Antibody replacements against a Bacillales ATP-binding cassette protein

The target is an ATP-binding cassette domain-containing protein from Bacillales, possibly just one domain of it. The binder is an antibody Fv, numbered sequentially along each chain rather than by an antibody scheme.

Target sequence: HKTIEDNVAFGLKMQKVGKKKRLNAARSMLDHVGLSGFGRRFPEELSGGQQQRVALARALVANPRVLLMDEPFSALDKKKKKQR

Starting design: VH: EVQLQESGPSLVKPSQTLSLTCSVTGDSITSRAWSWIRKFPGNKLEYMGYIDVDGGTDYHPSLKSRISITRDTSKNQYYLQLNSVTTEDTATYYCASNSGSVWGAGTTVTVSS VL: DIVLTQSPATLSVTPGDSVSLSCRASQSIDGYLHWYQQKSHESPRLLIKYADTLESGIPSRFSGSGSGTDFTLSINSVETEDFGMYFCQQTNSLPYTFGGGTKLEIK

The site takes in a helical stretch of the target with Lys20, Asn24, Arg27 and Asp31, the following loop from Gly34 to Arg40, and nearby Glu5, Ser47, Gln50 and Arg53. The light chain mainly faces the helical stretch and Arg40, while the heavy chain covers the loop, Gln50 and Arg53.

All structures and binding outcomes here are computed predictions, and none has been measured in the lab. Each mutant is made from, and compared with, the best design so far, which I call the working design.

1. Heavy-chain Ala33 to Gly, in CDR-H1, improves the modelled interface. Both residues only graze target Gly34, but heavy-chain Arg32 now packs against that glycine, and heavy-chain Asp54 gains packing and a hydrogen bond with target Gln50. Removing the methyl group may let the neighbouring loops settle better. This becomes the working design.

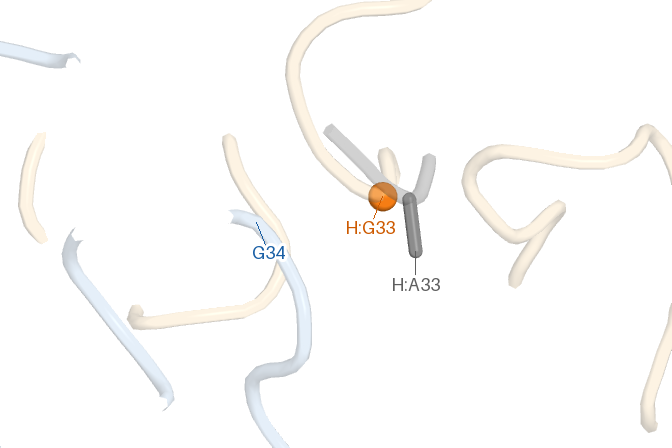
Heavy-chain Ala33 to Gly beside target Gly34, with the old side chain gray, the new one orange and target residues blue. In every panel, a dashed line is a polar contact in that particular model; a bond that most other predictions lack is treated as absent in the text.

2. Light-chain Asp52 to Trp, in CDR-L2, scores above the working design. The aspartate hydrogen-bonds to target Asn24, whereas the tryptophan packs against target Lys20, Lys21 and Asn24, and light-chain Thr53 picks up a hydrogen bond to Asn24. Lysines have long hydrocarbon stems, which plausibly suit a broad ring. Trp52 is carried forward.

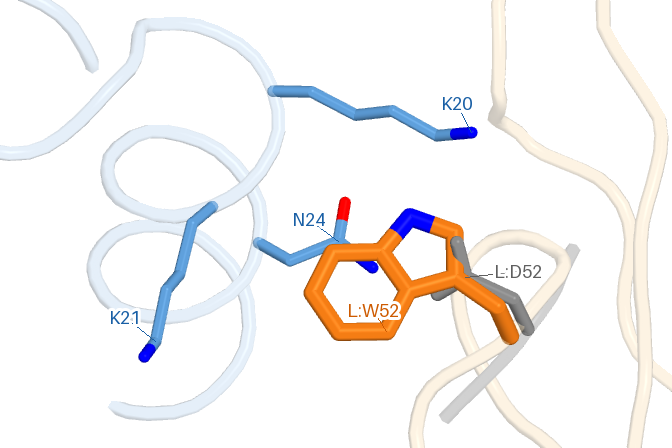
Light-chain Asp52 to Trp with target Lys20, Lys21 and Asn24.

3. Heavy-chain Arg32 to Asp, in CDR-H1, leaves the ranking about where it is. Packing on target Gly34 gives way to a salt bridge with target Lys78. The two may be worth about the same, and Arg32 stays.

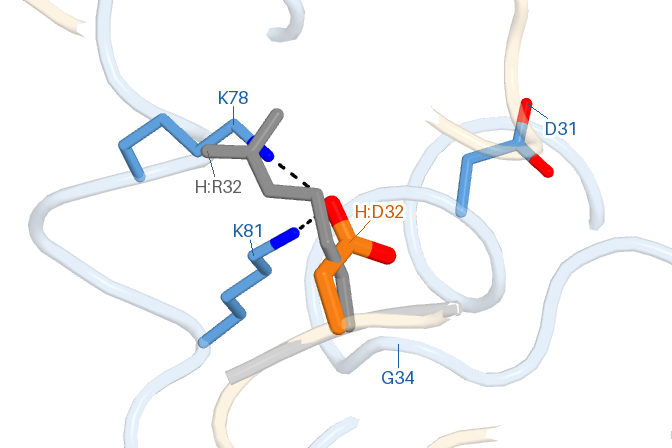
Heavy-chain Arg32 to Asp with target Asp31, Gly34, Lys78 and Lys81, the old binder laid onto the new pose.

4. Light-chain Tyr96 to Phe, in CDR-L3, ranks lower. The tyrosine only brushes target Gly37, and without its hydroxyl the ring makes no lasting target contact. So faint a contact hardly explains the drop. Tyr96 is retained.

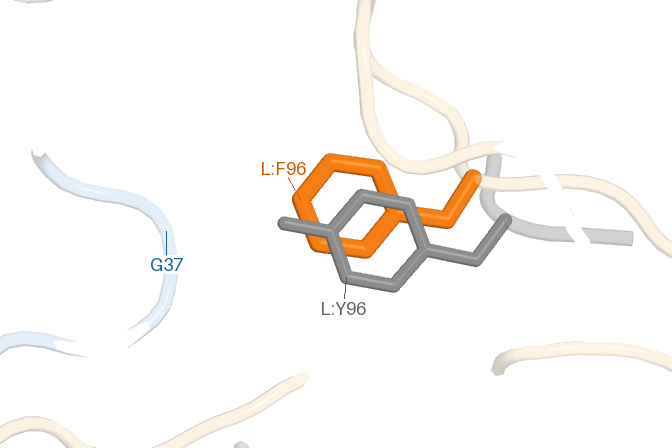
Light-chain Tyr96 to Phe near target Gly37.

5. With light-chain Gly31 to Asp, in CDR-L1, the modelled interface deteriorates sharply. The glycine just grazes target Arg27, and the aspartate forms a salt bridge with it. However, the pose shifts, light-chain Asp30 loses its own bridge to Arg27, and light-chain Tyr50 loses its hydrogen bonds to target Asn24 and Asp31. One new charge pair apparently cannot pay for that disruption, so Gly31 stays.

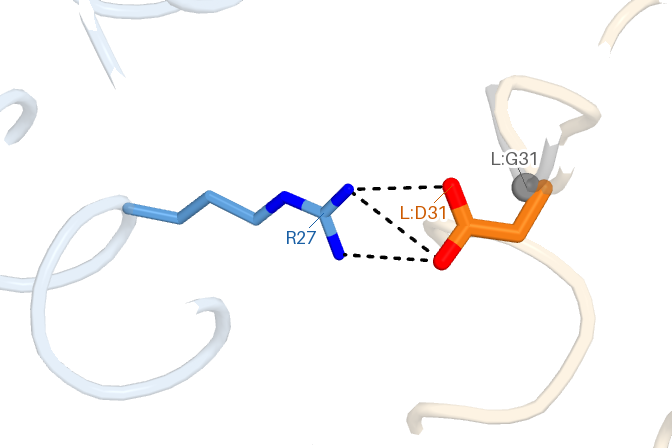
Light-chain Gly31 to Asp with target Arg27, the old binder laid onto the new pose.

6. Light-chain Tyr50 to Leu, in CDR-L2, scores far below the working design. The tyrosine packs on target Arg27 and Asp31, hydrogen-bonds to Asp31 and makes a backbone hydrogen bond to target Asn24. Leucine offers neither a flat ring nor a hydroxyl, and the mutant cannot be placed reliably on the target at all. It is dropped.

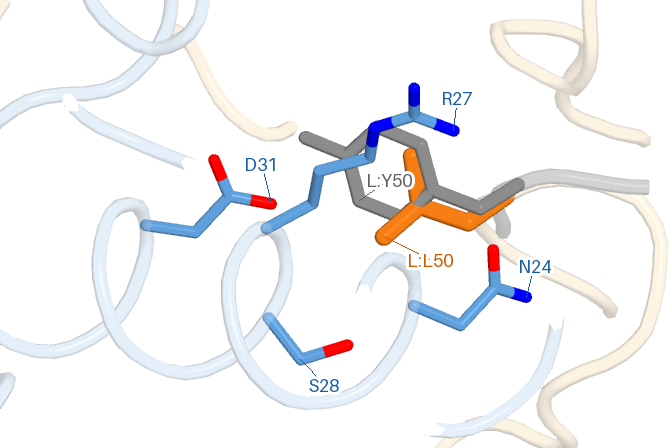
Light-chain Tyr50 to Leu with target Asn24, Arg27, Ser28 and Asp31, the mutant laid onto the earlier design's pose.

7. Heavy-chain Ser28 to Pro, in CDR-H1, together with heavy-chain Tyr50 to Phe, in CDR-H2, ranks about level. Position 28 has no stable target contact either way. At position 50, a glancing contact with target Arg41 becomes glancing contacts with target Phe38 and Arg41. Little changes at the interface, and neither replacement is kept.

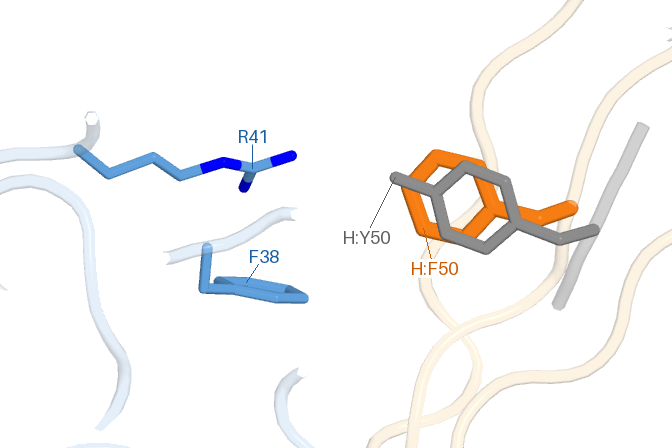
Heavy-chain Tyr50 to Phe near target Phe38 and Arg41.

8. Light-chain Tyr50 to Trp ranks far lower. The larger ring still packs on target Arg27 and Asp31 and adds target Ser28, but both of the tyrosine's hydrogen bonds vanish, and light-chain Trp52 comes off target Lys21. Taken with the leucine mutant, this suggests that the position needs tyrosine's particular shape and hydroxyl, beyond hydrophobic bulk. Tyr50 remains.

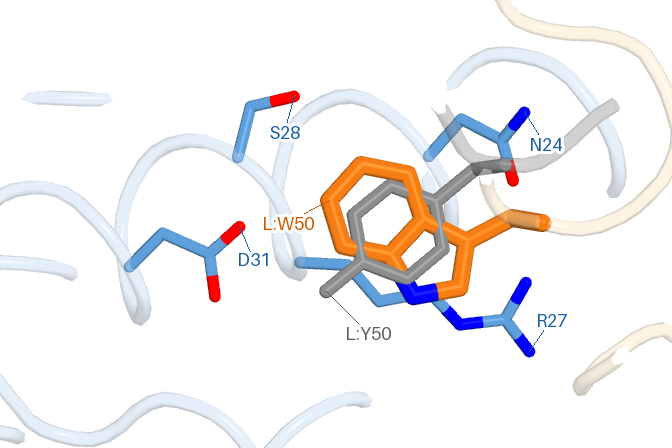
Light-chain Tyr50 to Trp with target Asn24, Arg27, Ser28 and Asp31.

9. Pairing heavy-chain Ser31 to Thr, in CDR-H1, with heavy-chain Ser99 to Arg, in CDR-H3, gives a mutant that scores far below the working design. Ser31 makes a backbone hydrogen bond to target Arg53 and packs on target Asp77, while the threonine only skims target Val33, Gly34, Arg53 and Ser74. Arg99 packs on target Asp31 as the serine does, without forming a salt bridge. Heavy-chain Asp27 also ends up near target Glu71, a like charge. The blame cannot be divided between the replacements, and both are discarded.

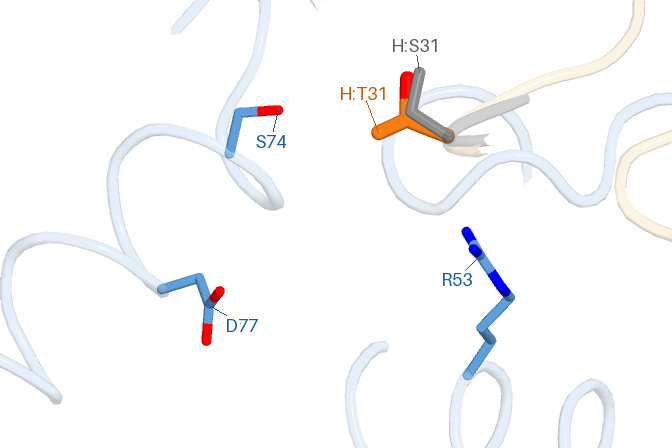
Heavy-chain Ser31 to Thr with target Arg53, Ser74 and Asp77.

10. Light-chain Gly31 to Leu makes the modelled interface deteriorate. The leucine packs on target Lys20 in place of the glycine's faint contact with target Arg27. A charged and a hydrophobic side chain have now each made a contact here and ranked lower, so the loop probably needs glycine's small size or backbone freedom. Gly31 is kept.

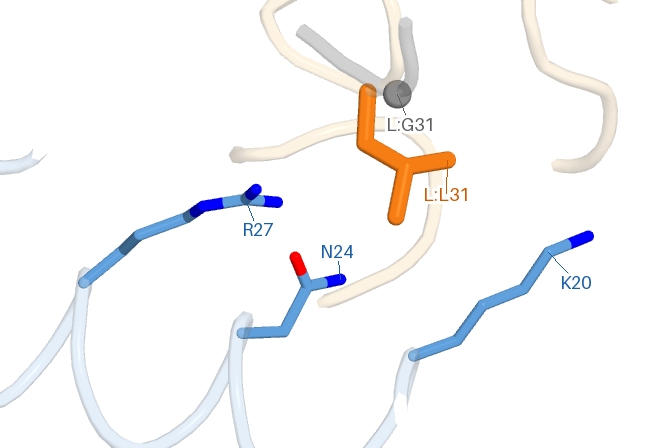
Light-chain Gly31 to Leu with target Lys20, Asn24 and Arg27.

11. Heavy-chain Asn98 to Tyr, in CDR-H3, ranks lower. The asparagine is in only marginal contact with target Ser36, while the tyrosine packs on Ser36 and Gly37. Meanwhile, heavy-chain Val53 loses its packing on target Gly34 and Arg53, and light-chain Tyr50 its packing on target Asp31. The big ring may prop the surfaces apart, and it is not adopted.

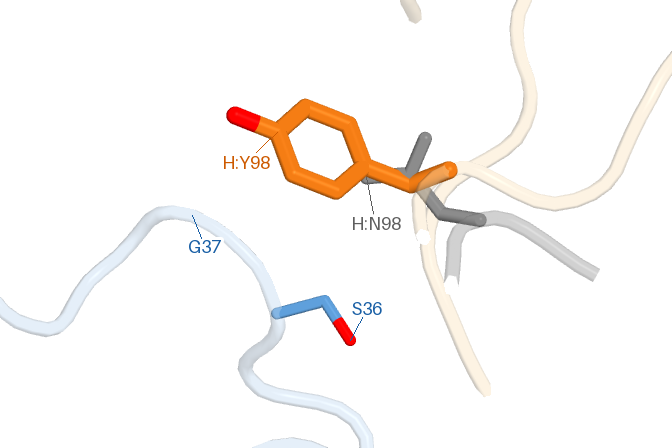
Heavy-chain Asn98 to Tyr against target Ser36 and Gly37.

12. For heavy-chain Asn98 to His, the ranking is essentially unchanged. Histidine turns the marginal contact with target Ser36 into packing, without the losses seen with tyrosine. There seems to be room for a smaller ring but no reward for it, so Asn98 stays.

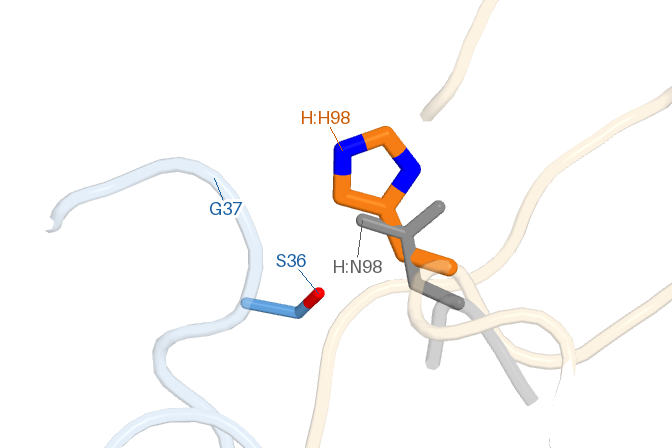
Heavy-chain Asn98 to His beside target Ser36 and Gly37.

13. Heavy-chain Ser31 to Leu plus light-chain Tyr32 to Asn, in CDR-L1, ranks far lower. The leucine gives up the serine's bond to target Arg53 and packing on target Asp77, and just brushes target Val33, Gly34 and Arg53. Tyr32 hydrogen-bonds to target Glu5 and Arg27 and packs on Arg27 and Arg40, whereas the shorter asparagine scarcely reaches the two arginines. Light-chain Tyr50 also loses its packing on target Asp31. Either replacement could be responsible, and neither is carried forward.

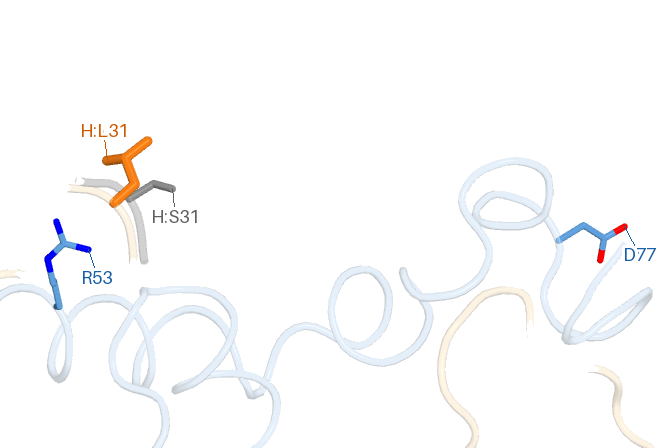
Heavy-chain Ser31 to Leu with target Arg53 and Asp77.

14. Heavy-chain Ser31 to Asn scores on a par with the working design. It preserves the backbone hydrogen bond to target Arg53 and packs on target Phe73 instead of Asp77. Threonine and leucine both lose that bond, hinting that it matters, although each comes with a second replacement. Ser31 is retained.

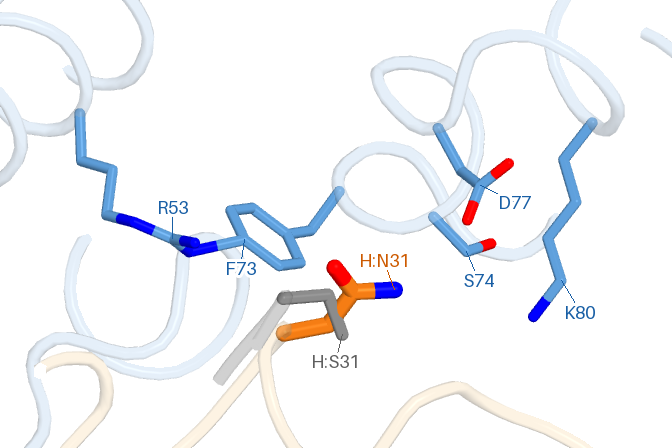
Heavy-chain Ser31 to Asn with target Arg53, Phe73, Ser74, Asp77 and Lys80.

15. With heavy-chain Gly56 to Lys, in CDR-H2, the modelled interface improves. Neither residue makes a persistent contact with the target, so the contacts do not explain the gain. Lys56 joins the working design.

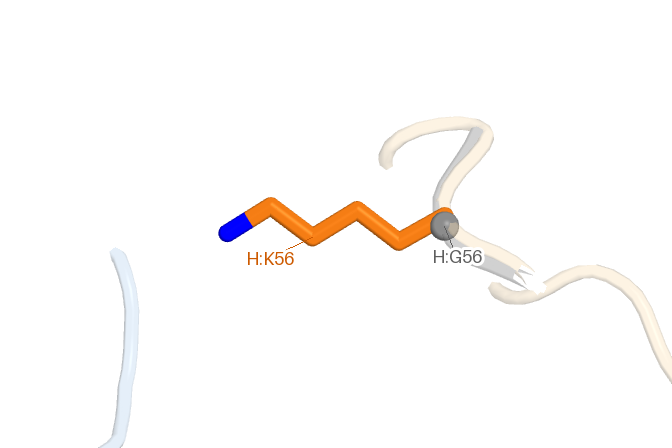
Heavy-chain Gly56 to Lys, with no target residue close enough to draw.

16. Heavy-chain Gly26 to Ser, in CDR-H1, makes no real difference to the ranking. The position has no lasting target contact before or after, and Gly26 stays.

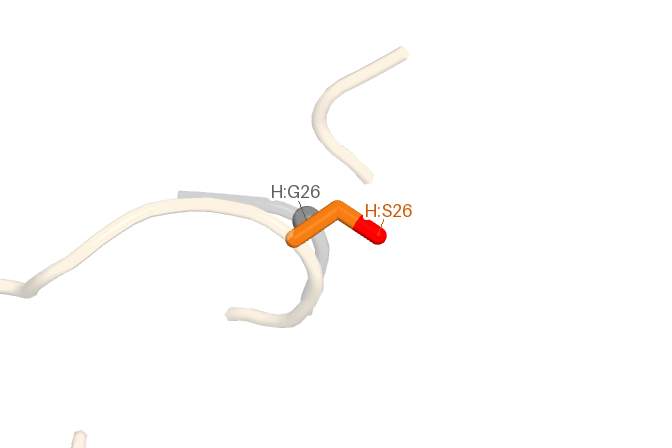
Heavy-chain Gly26 to Ser, the old binder laid onto the new pose, with no target residue close enough to draw.

17. Heavy-chain Tyr50 to Gly combined with light-chain Asn92 to Tyr, in CDR-L3, ranks higher. The heavy-chain tyrosine hydrogen-bonds to target Arg41 in the current working design, and the glycine gives that up. Asn92 hydrogen-bonds to target Arg40, and Tyr92 keeps such a bond while adding packing and a backbone hydrogen bond. Light-chain Asp30 loses a salt bridge to Arg40 but gains a backbone hydrogen bond to target Arg27, and heavy-chain Asn98 loses a bond to the backbone of target Ser36. A ring against Arg40 is a plausible source of the gain, but neither replacement is tested alone. Both are kept.

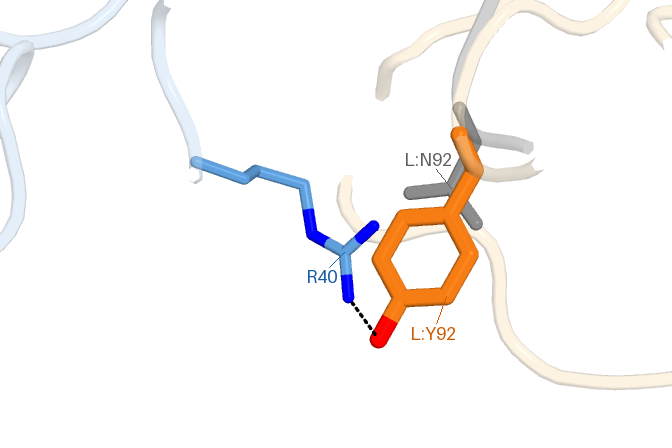
Light-chain Asn92 to Tyr with target Arg40.

That mutant is the best design overall. It carries heavy-chain Gly33, Gly50 and Lys56 and light-chain Trp52 and Tyr92, ranks far higher than the start, and has a confidently predicted interface.

Final design: VH: EVQLQESGPSLVKPSQTLSLTCSVTGDSITSRGWSWIRKFPGNKLEYMGGIDVDGKTDYHPSLKSRISITRDTSKNQYYLQLNSVTTEDTATYYCASNSGSVWGAGTTVTVSS VL: DIVLTQSPATLSVTPGDSVSLSCRASQSIDGYLHWYQQKSHESPRLLIKYAWTLESGIPSRFSGSGSGTDFTLSINSVETEDFGMYFCQQTYSLPYTFGGGTKLEIK

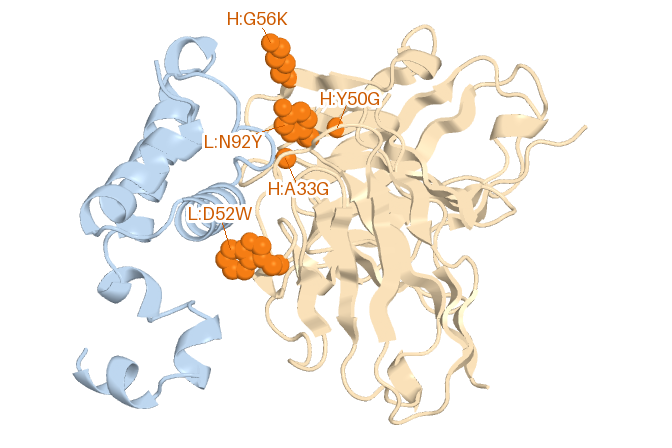
The whole final complex, with the target pale blue, the binder pale orange and side chains that differ from the start as orange spheres.

So what does this target want? The predictions favor aromatic side chains laid against its lysines and arginines, backed by hydrogen bonds. The clearest case is light-chain Tyr50 on target Arg27 and Asp31, where neither leucine nor tryptophan substitutes. Light-chain Trp52 covers target Lys20, Lys21 and Asn24. Light-chain Tyr32 and Tyr92 engage target Arg40, though both are tested only in paired replacements, and light-chain Asp30 supplies a salt bridge to target Arg27.

On the heavy chain, the models favor glycine over alanine at 33, a small polar residue at 31 that preserves the backbone bond to target Arg53, Val53 packing on target Gly34 and Arg53, and Asp54 hydrogen-bonding to target Ser47 and Gln50. Heavy-chain Lys56 and light-chain Tyr96 are also preferred, for reasons the contacts leave open.

The predictions argue against adding a side chain at light-chain Gly31, putting a ring as large as tyrosine at heavy-chain 98, and pursuing a new salt bridge or packing contact at the expense of established ones.